Reading the interface of a minibinder against a DinB-like protein

The surface covered here is a largely helical face of a DinB-like domain-containing protein from Spirochaetales, with aromatic side chains set among polar residues and bordering loops. The starting 64-residue minibinder met it mainly with its first and third helices. All structures and outcomes were computed by comparing predicted complexes, and nothing was measured.

Target: MKENYIKQFEQFYRMFSDIVNGFSDDAWVSVGHKLTVPQKLSFHILQSTKFYMTDTSNFEECNGNTGLCHDYKIDNNFSIKKEEIIINIKKQYEKIKNWIENIDLNEKNEKFPWTGKDIESVVIFISRHSYYHLGELNCLLNENLLGEGDDFFAHNIW

Starting binder: MTKAERWIKINQAMYDFSKEFGIGNDDDELIAEFLREKFADDNLSDDEFESVFKAAKYTLRIMQ

Co-folded model of the target and the binder:
């Protein structure tokens, strides 16, 4: 079970990296609307996964404006470079791999009740939620490339 | 209450809020009223309640 989840995330982060790299620097800052923009979607995927893996010891640092729990969704000045997203994609794969290796999948989930009854439900939710938003990001890329882009899902199926 | 217990209570409250008032509801006054009721027995200071409210709003946004 754990190796299957780790393999799925390895494939996910390769696809995520390819899609982010697929944006030109101009498109990275200019395409999309409101919350459906490359910078915020990419950061949201990373931050939401971090949220679900996070120990609650950092609760007070999550005040919405600074630190680990920056509320980028309401920050009109939010900006992050593609290169920083790519670096964090690589770091987060290693972190989630280590996290999955060390959790008890059968442990009761009290922290995130909308994800299911046990920690395995949280792992499945992270995967489902991350792919949902990656699909949105991929759509932005393909619309910007007028359908001439590569099939990054097929490139990373292995 | 520990920091962990408070965070769990916030997350449970926002799950309950979303079920009652709809996924994506972000009405600040309604959320604050709901949180005041959920935390009534915890004797939060004004500063503590503001921290709870900010964390709750973050939870609602990051869930999506």
């Amino acid at each position: 079970m754990k190796e299957n989840y780790i393999k799925q995330f390895e494939q996910f982060y390769r696809m995520f990296s390819d899609i982010v790299n697929g944006f030109s620097d101009d498109a990275w800052v200019s395409v999309g609307h409101k919350l459906t923009v490359p910078q915020k979607l990419s950061f949201h995927i990373l931050q939401s996964t971090k949220f679900y893996m996070t120990d609650t010891s950092n609760f007070e640092e999550c005040n919405g404006n600074t630190g680990l729990c920056h509320d980028y969704k309401i920050d009109n000045n939010f900006s992050i470079k593609k290169e920083e997203i790519i670096i964090n994609i690589k770091k987060q794969y290693e972190k989630i791999k280590n996290w999955i290796e060390n959790i008890d999948l059968n442990e009761k989930n009290e922290k995130f009740p909308w994800t299911g009854k046990d920690i395995e439900s949280v792992v499945i939710f992270i995967s489902r939620h991350s792919y949902y938003h990656l699909g949105e990001l991929n759509c932005l890329l393909n619309e910007n490339l007028l359908g001439e882009g590569d099939d990054f899902f097929a490139h990373n199926i292995w | 209450m520990t920091k962990a217990e408070r965070w769990i209570k916030i997350n449970q409250a926002m799950y309950d809020f979303s079920k009652e008032f709809g996924i994506g509801n972000d009405d600040d006054e309604l959320i604050a009223e709901f949180l005041r009721e959920k935390f009534a027995d915890d004797n939060l200071s004004d500063d503590e309640f503001e921290s709870v409210f900010k964390a709750a709003k973050y939870t609602l946004r990051i869930m999506q």

Substitutions always refer to the binder. Each mutant was built on the reference, meaning the best design up to that point.

Mutant 1. With R6M+W7L+Y58V+Q64L, predicted engagement of the target waned sharply. In helix 1, W7 had lain against target F51, T54, T56, F59 and F112, whereas leucine reached only F59. In helix 3, valine at 58 kept target C69 but lost F51 and D71. Position 6 stayed off the target and L64 retained its backbone hydrogen bonds, so shrinking two aromatics without compensation plausibly mattered most, although the pose also shifted.

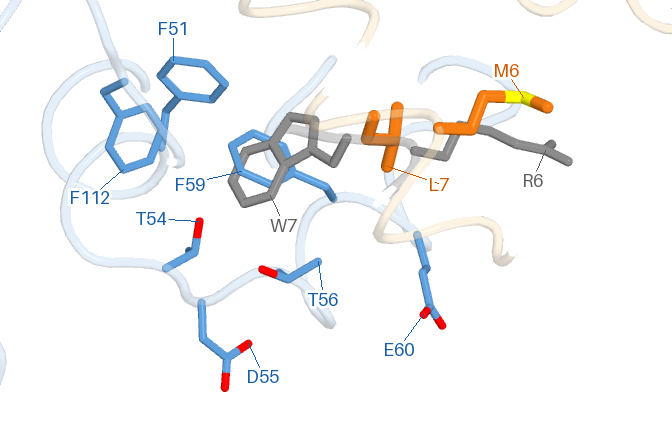
W7L and R6M near target F51, T56, F59 and F112, with old side chains gray, new ones orange and target residues blue. Dashes in these pictures mark polar contacts in a single prediction; the text follows the consensus of the predictions, so the two can differ.

Mutant 2. Computationally, the binder carrying R6K+N11Y+K54R+Y58F bound far less favorably than the reference. The mutant could not be placed reliably, so its contacts are unknown. N11Y removed the small amide that had hydrogen-bonded to the backbone of target K111, a more obvious suspect than the three conservative changes.

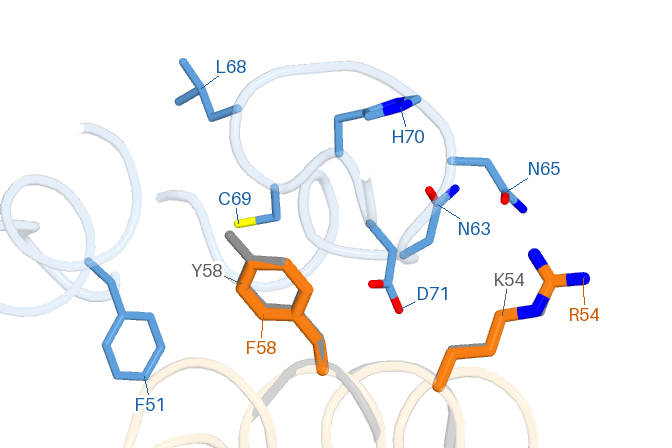
Y58F and K54R laid onto the earlier pose, near target F51, N63, C69 and D71.

Mutant 3. I10E+K54N+R61K+M63I gave what was likely a poorer binder. R61 had formed a salt bridge with target D71, and M63 had rested on target W114. The binder adopted a different pose in which none of the four new residues held a steady contact, even though lysine preserved the charge at 61.

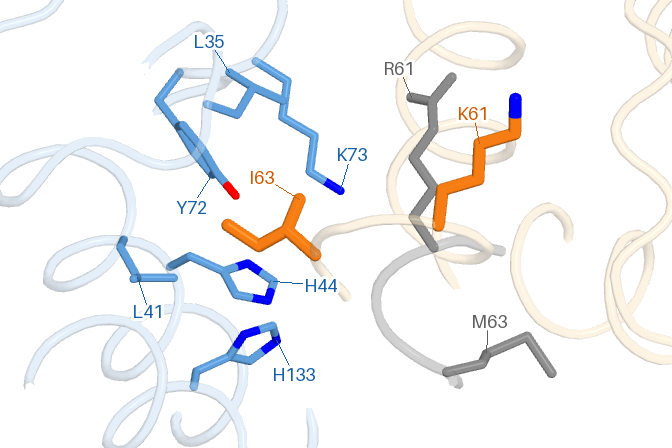
R61K and M63I, with the old binder laid onto the new pose, near target H44, Y72, K73 and H133.

Mutant 4. The computed outcome for Y15F+A55V+R61I+M63G was strongly negative for binding, and no dependable pose emerged. Binder Y15 and M63 had both leaned on target W114. Phenylalanine keeps a ring, but glycine offers no side chain and tends to fray helices, which may have loosened this end of the binder.

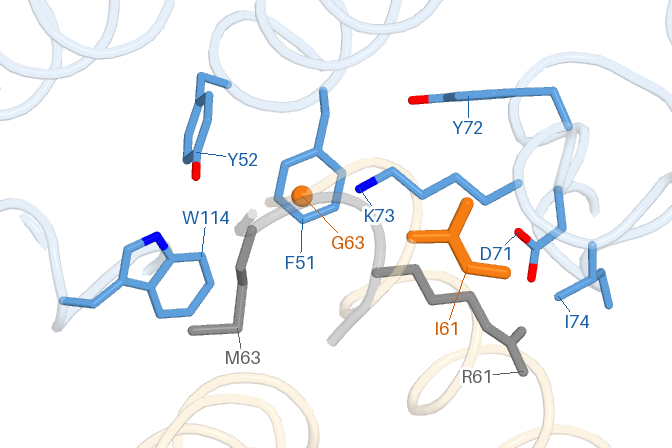
R61I and M63G laid onto the earlier pose, near target D71, K73 and W114.

Mutant 5. Modelled engagement by A4R+R6E+M63Y+Q64K fell steeply, leaving the binder's position uncertain. A4 had sat against target T56 and M63 against W114, and both became bulkier. The backbone of Q64 had hydrogen-bonded to target H129 and H133. Crowding at either end is possible, but there were no trustworthy contacts to check.

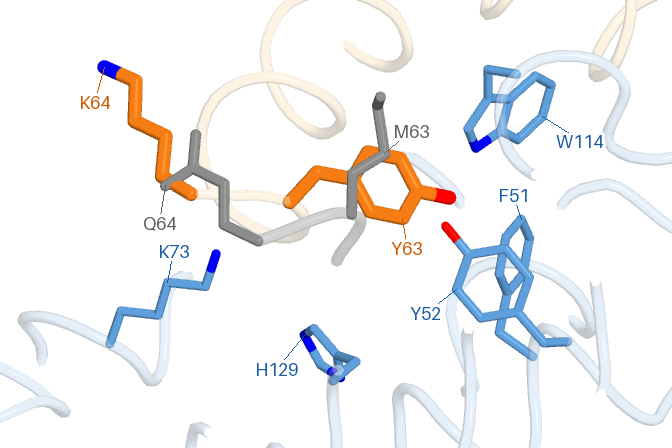
Q64K and M63Y near target Y52, K73, W114 and H129.

Mutant 6. The binder carrying R6L+W7E+D28K+R61L was predicted to bind far more favorably, and it became the reference. L6 met target F59, where arginine had made no steady contact. E7 gave up the tryptophan's broad packing but touched target S57 and formed a salt bridge with K111. L61 lost the salt bridge to target D71 and lay along D71, Y72 and K73, while K28 stayed clear of the target. Helix 1 seems to have found a better division of labor, with leucine on an aromatic ring and a carboxylate among polar groups, though no substitution was tested alone.

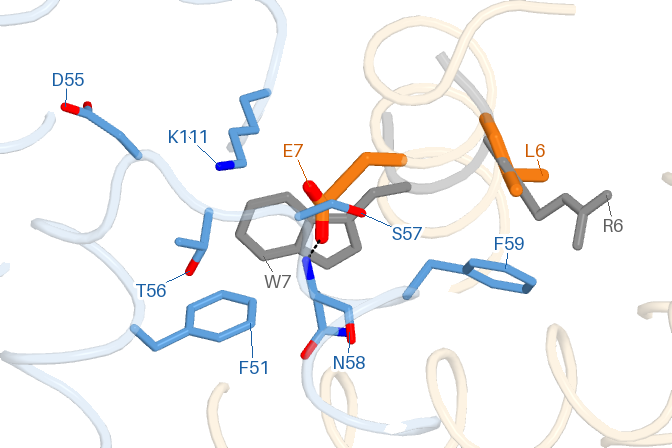
W7E and R6L near target S57, N58, F59 and K111.

Mutant 7. I8L+S51N+M63V+Q64H likely made a much poorer binder, with no convincing placement. In the new reference, S51 hydrogen-bonded to target N63, and Q64 to target K73 and, through its backbone, H44, H129 and H133. Those polar links may depend on exact geometry, but the contacts of binder 8 with target E110 and binder 63 with W114 were also at stake.

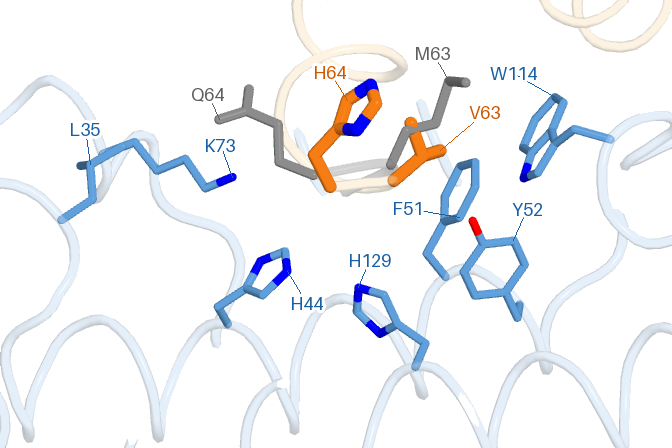
Q64H and M63V near target H44, K73, W114 and H129.

Mutant 8. For N11Y+S51H+K54M+T59N, the calculation was heavily negative for binding. In a different pose, Y11 touched target F51 and W114 but lacked the hydrogen bond to K111. H51 lost target F59 and N63, M54 made no steady contact, and binder N59 bonded to target K73 instead of resting on W114. Larger residues at 11 and 51 may not have fitted the previous arrangement.

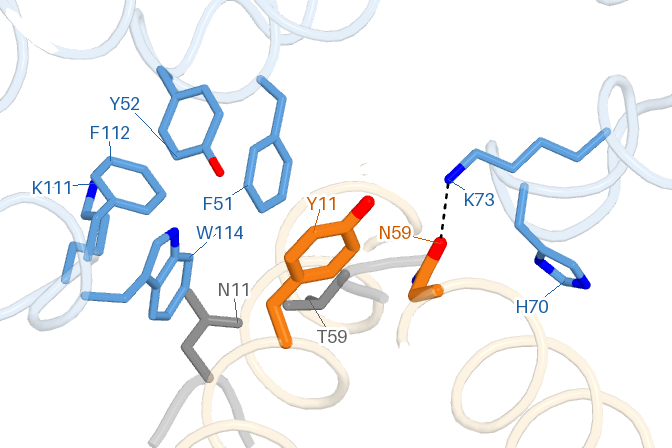
N11Y and T59N near target F51, K73, K111 and W114.

Mutant 9. Predicted engagement dropped greatly with I8R+N11Y+Q12Y+L61Q. Yet R8 gained a salt bridge with target E110, Y11 spread over target F51, F112 and W114, and Y12 and Q61 bonded to the target backbone. Binder 11 lost its hydrogen bond to target K111, and E7 lost its packing there. That may have outweighed the gains, but the contacts do not clearly explain so large a drop.

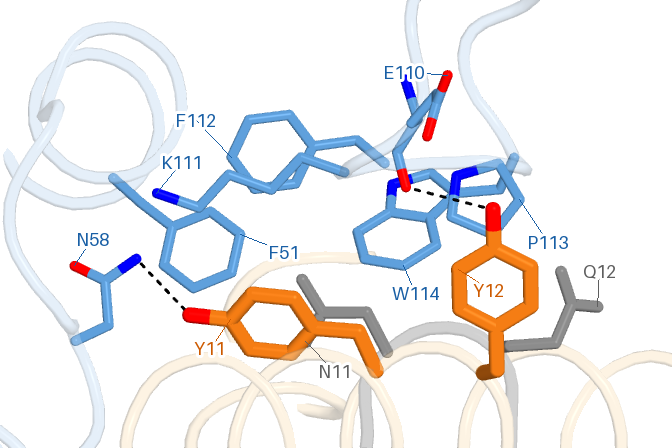
N11Y and Q12Y near target F51, E110, K111, P113 and W114.

Mutant 10. In the model, Y58W+L61F+I62F+M63F bound less favorably than the reference. W58 traded target F51 and L68 for F59, H70 and D71, and F61 lost D71. F62 kept the isoleucine's partners, target Q47, S48, F51 and Y52, while F63 stayed on W114. The extra aromatic bulk was accommodated, but apparently fitted less well.

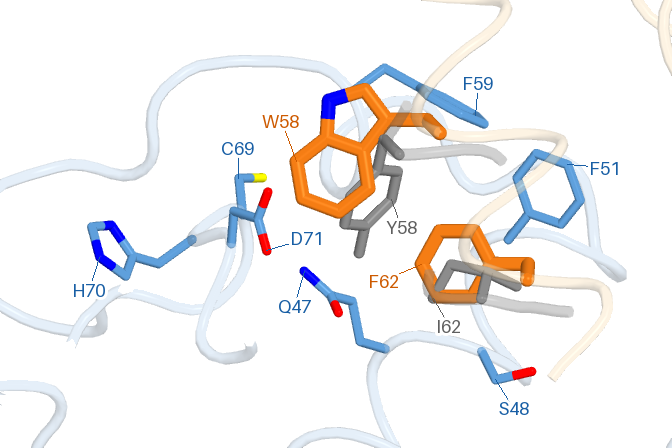
Y58W and I62F near target Q47, F51, C69 and H70.

Mutant 11. I8F+S51T+A55L+Y58K was likely a far weaker binder. F8 still touched target E110, but T51 lost target F59 and N63, and L55 found no steady partner. K58 kept only L68 of the tyrosine's target F51, L68 and C69. A flexible, charged chain probably covers this nonpolar patch poorly, and enlarging 51 and 55 may have pushed helix 3 away.

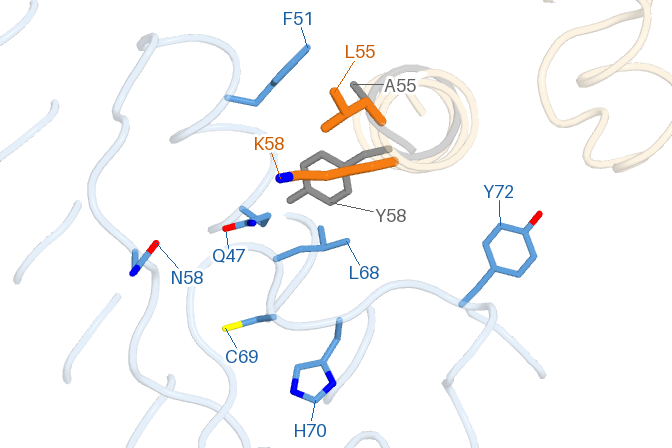
Y58K and A55L near target F51, N58, L68 and C69.

Mutant 12. The computed effect of E7F+N11V+S51Q+A55N was strongly negative, and the binding mode was unresolved. Neither phenylalanine nor valine has a side chain that can hydrogen-bond, so both side-chain links to target K111 were necessarily gone. Binder positions 51 and 55, near target F59, also grew.

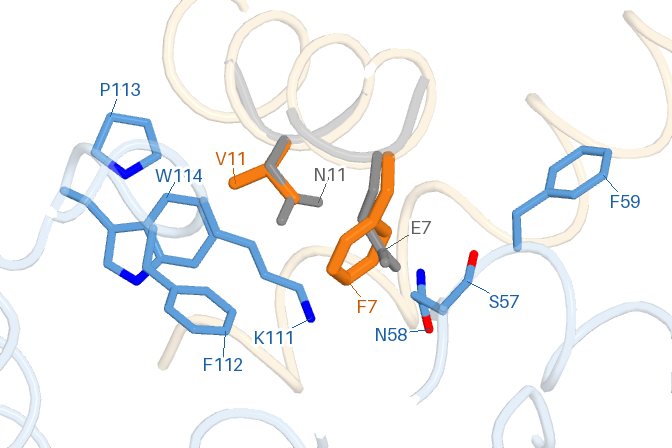
E7F and N11V laid onto the earlier pose, near target S57, K111 and W114.

Mutant 13. Expected engagement weakened greatly with E7L+G24T+D26A+M63L, and the model settled on no reliable pose. E7 and the loop residue D26 had formed salt bridges with target K111 and K73, respectively. Removing both acids is a plausible cause, although the loop glycine and the methionine on target W114 changed too.

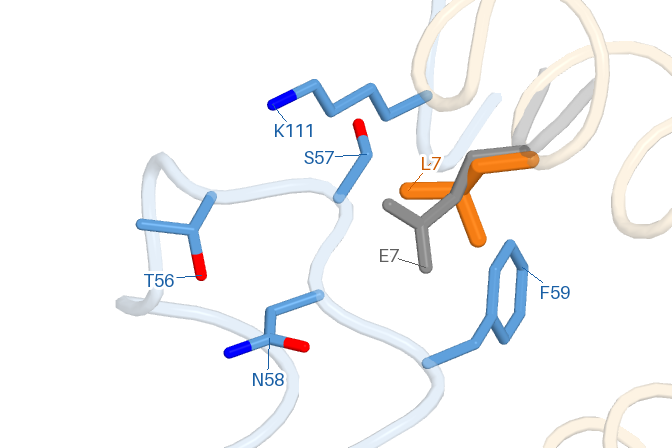
E7L near target S57, N58, F59 and K111.

Mutant 14. Computationally, L6A+I10V+N11V+Y15S compared very unfavorably with the reference. The smaller residues at 6 and 10 no longer reached target F59, and S15 lost target P113. V11 touched target F112 and W114 without bonding to K111, and E7 lost its salt bridge. Helix 1 appears to have been left with too little grip.

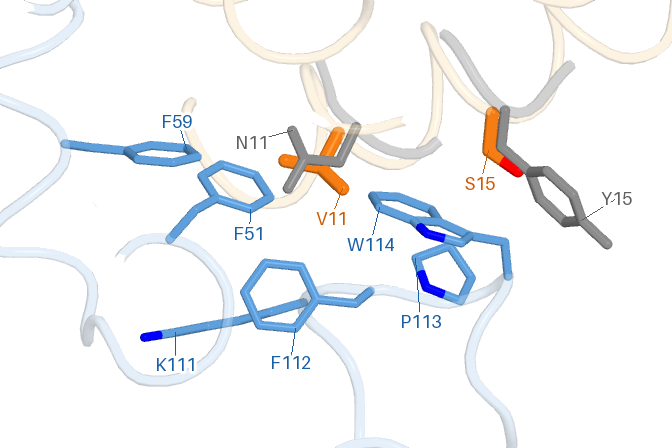
N11V and Y15S near target K111, F112, P113 and W114.

Mutant 15. F17Y+E20L+I23V+Y58H likely gave a better binder, which became the reference. H58 kept the tyrosine's contacts with target F51, L68 and C69, reached C62, and hydrogen-bonded to target N58 and the L68 backbone. A compact ring with polar nitrogens seems to suit this partly polar site. Positions 17, 20 and 23 had no steady target contact before or after, though they could have acted through the binder's fold.

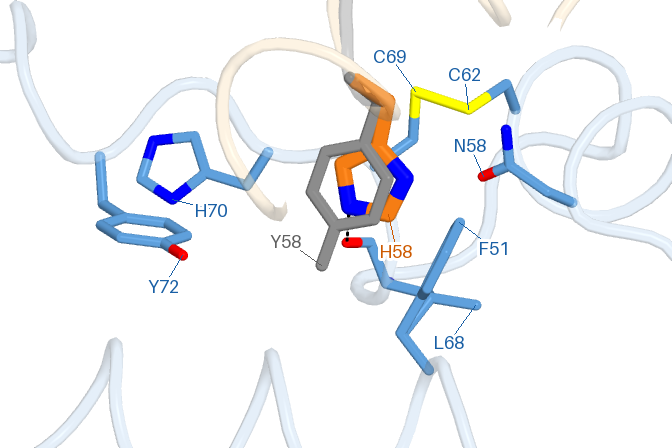
Y58H near target F51, N58, C62, L68 and C69.

Mutant 16. For Q12I+G24D+L61M+M63F, the prediction was strongly negative for binding. M61 added target H70 and a backbone hydrogen bond to K73, and F63 stayed on W114. However, I12 only grazed target P113, binder Y15 lost P113, H58 lost target F51, and D26 lost its salt bridge to K73. D24 made no steady contact. These scattered losses suggest a subtly reseated binder.

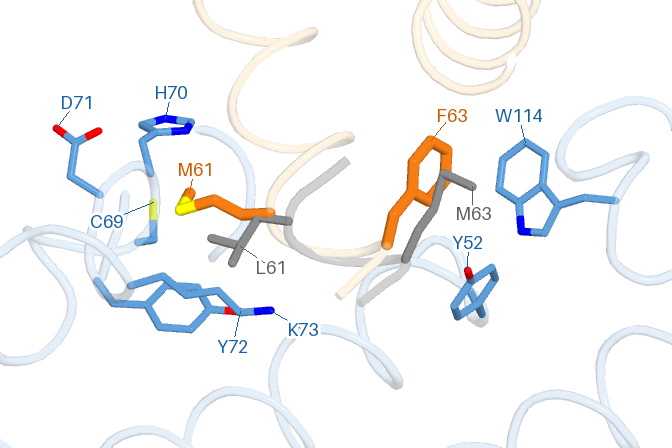
L61M and M63F near target H70, Y72, K73 and W114.

The best design overall was mutant 15, carrying R6L+W7E+D28K+R61L and F17Y+E20L+I23V+Y58H. It had a confidently modelled interface and was predicted to bind far better than the start.

Final binder: MTKAELEIKINQAMYDYSKLFGVGNDDKELIAEFLREKFADDNLSDDEFESVFKAAKHTLLIMQ

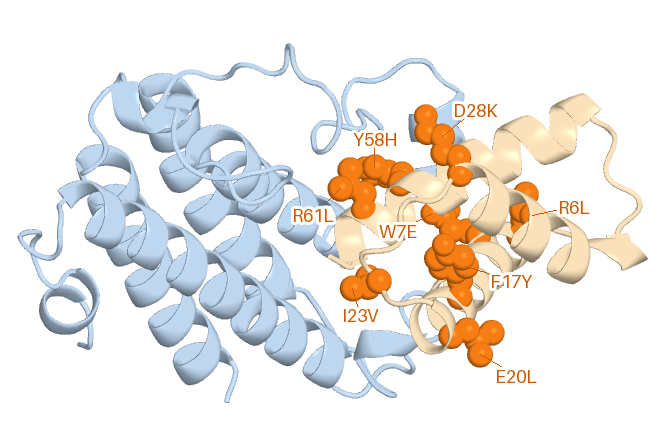
The final complex, with the target pale blue, the binder pale orange and side chains that differ from the start as orange spheres.

Since substitutions always came in groups, what this target wants can only be inferred. On helix 1, the predictions favor aliphatic side chains at 6 and 10 against target F59, and a glutamate at 7, which in the final model bonded to target S57 and N58 rather than K111. They also favor asparagine at 11 for the target K111 backbone and tyrosine at 15 over target P113 and W114. In the loop, an acid at 26 pairs with target K73.

On helix 3, they favor small residues at 51 and 55, a hydrogen-bonding histidine at 58, and leucine at 61 along target D71 to K73. Isoleucine at 62 covers target F51 and Y52, methionine at 63 rests on W114, and the terminal glutamine reaches K73, H129 and H133. Every mutant that replaced binder N11, S51, M63 or Q64 was predicted to do worse. The predictions argue against those changes, against trimming the nonpolar face of helix 1, and against loading helix 3 with large aromatics merely to add contacts.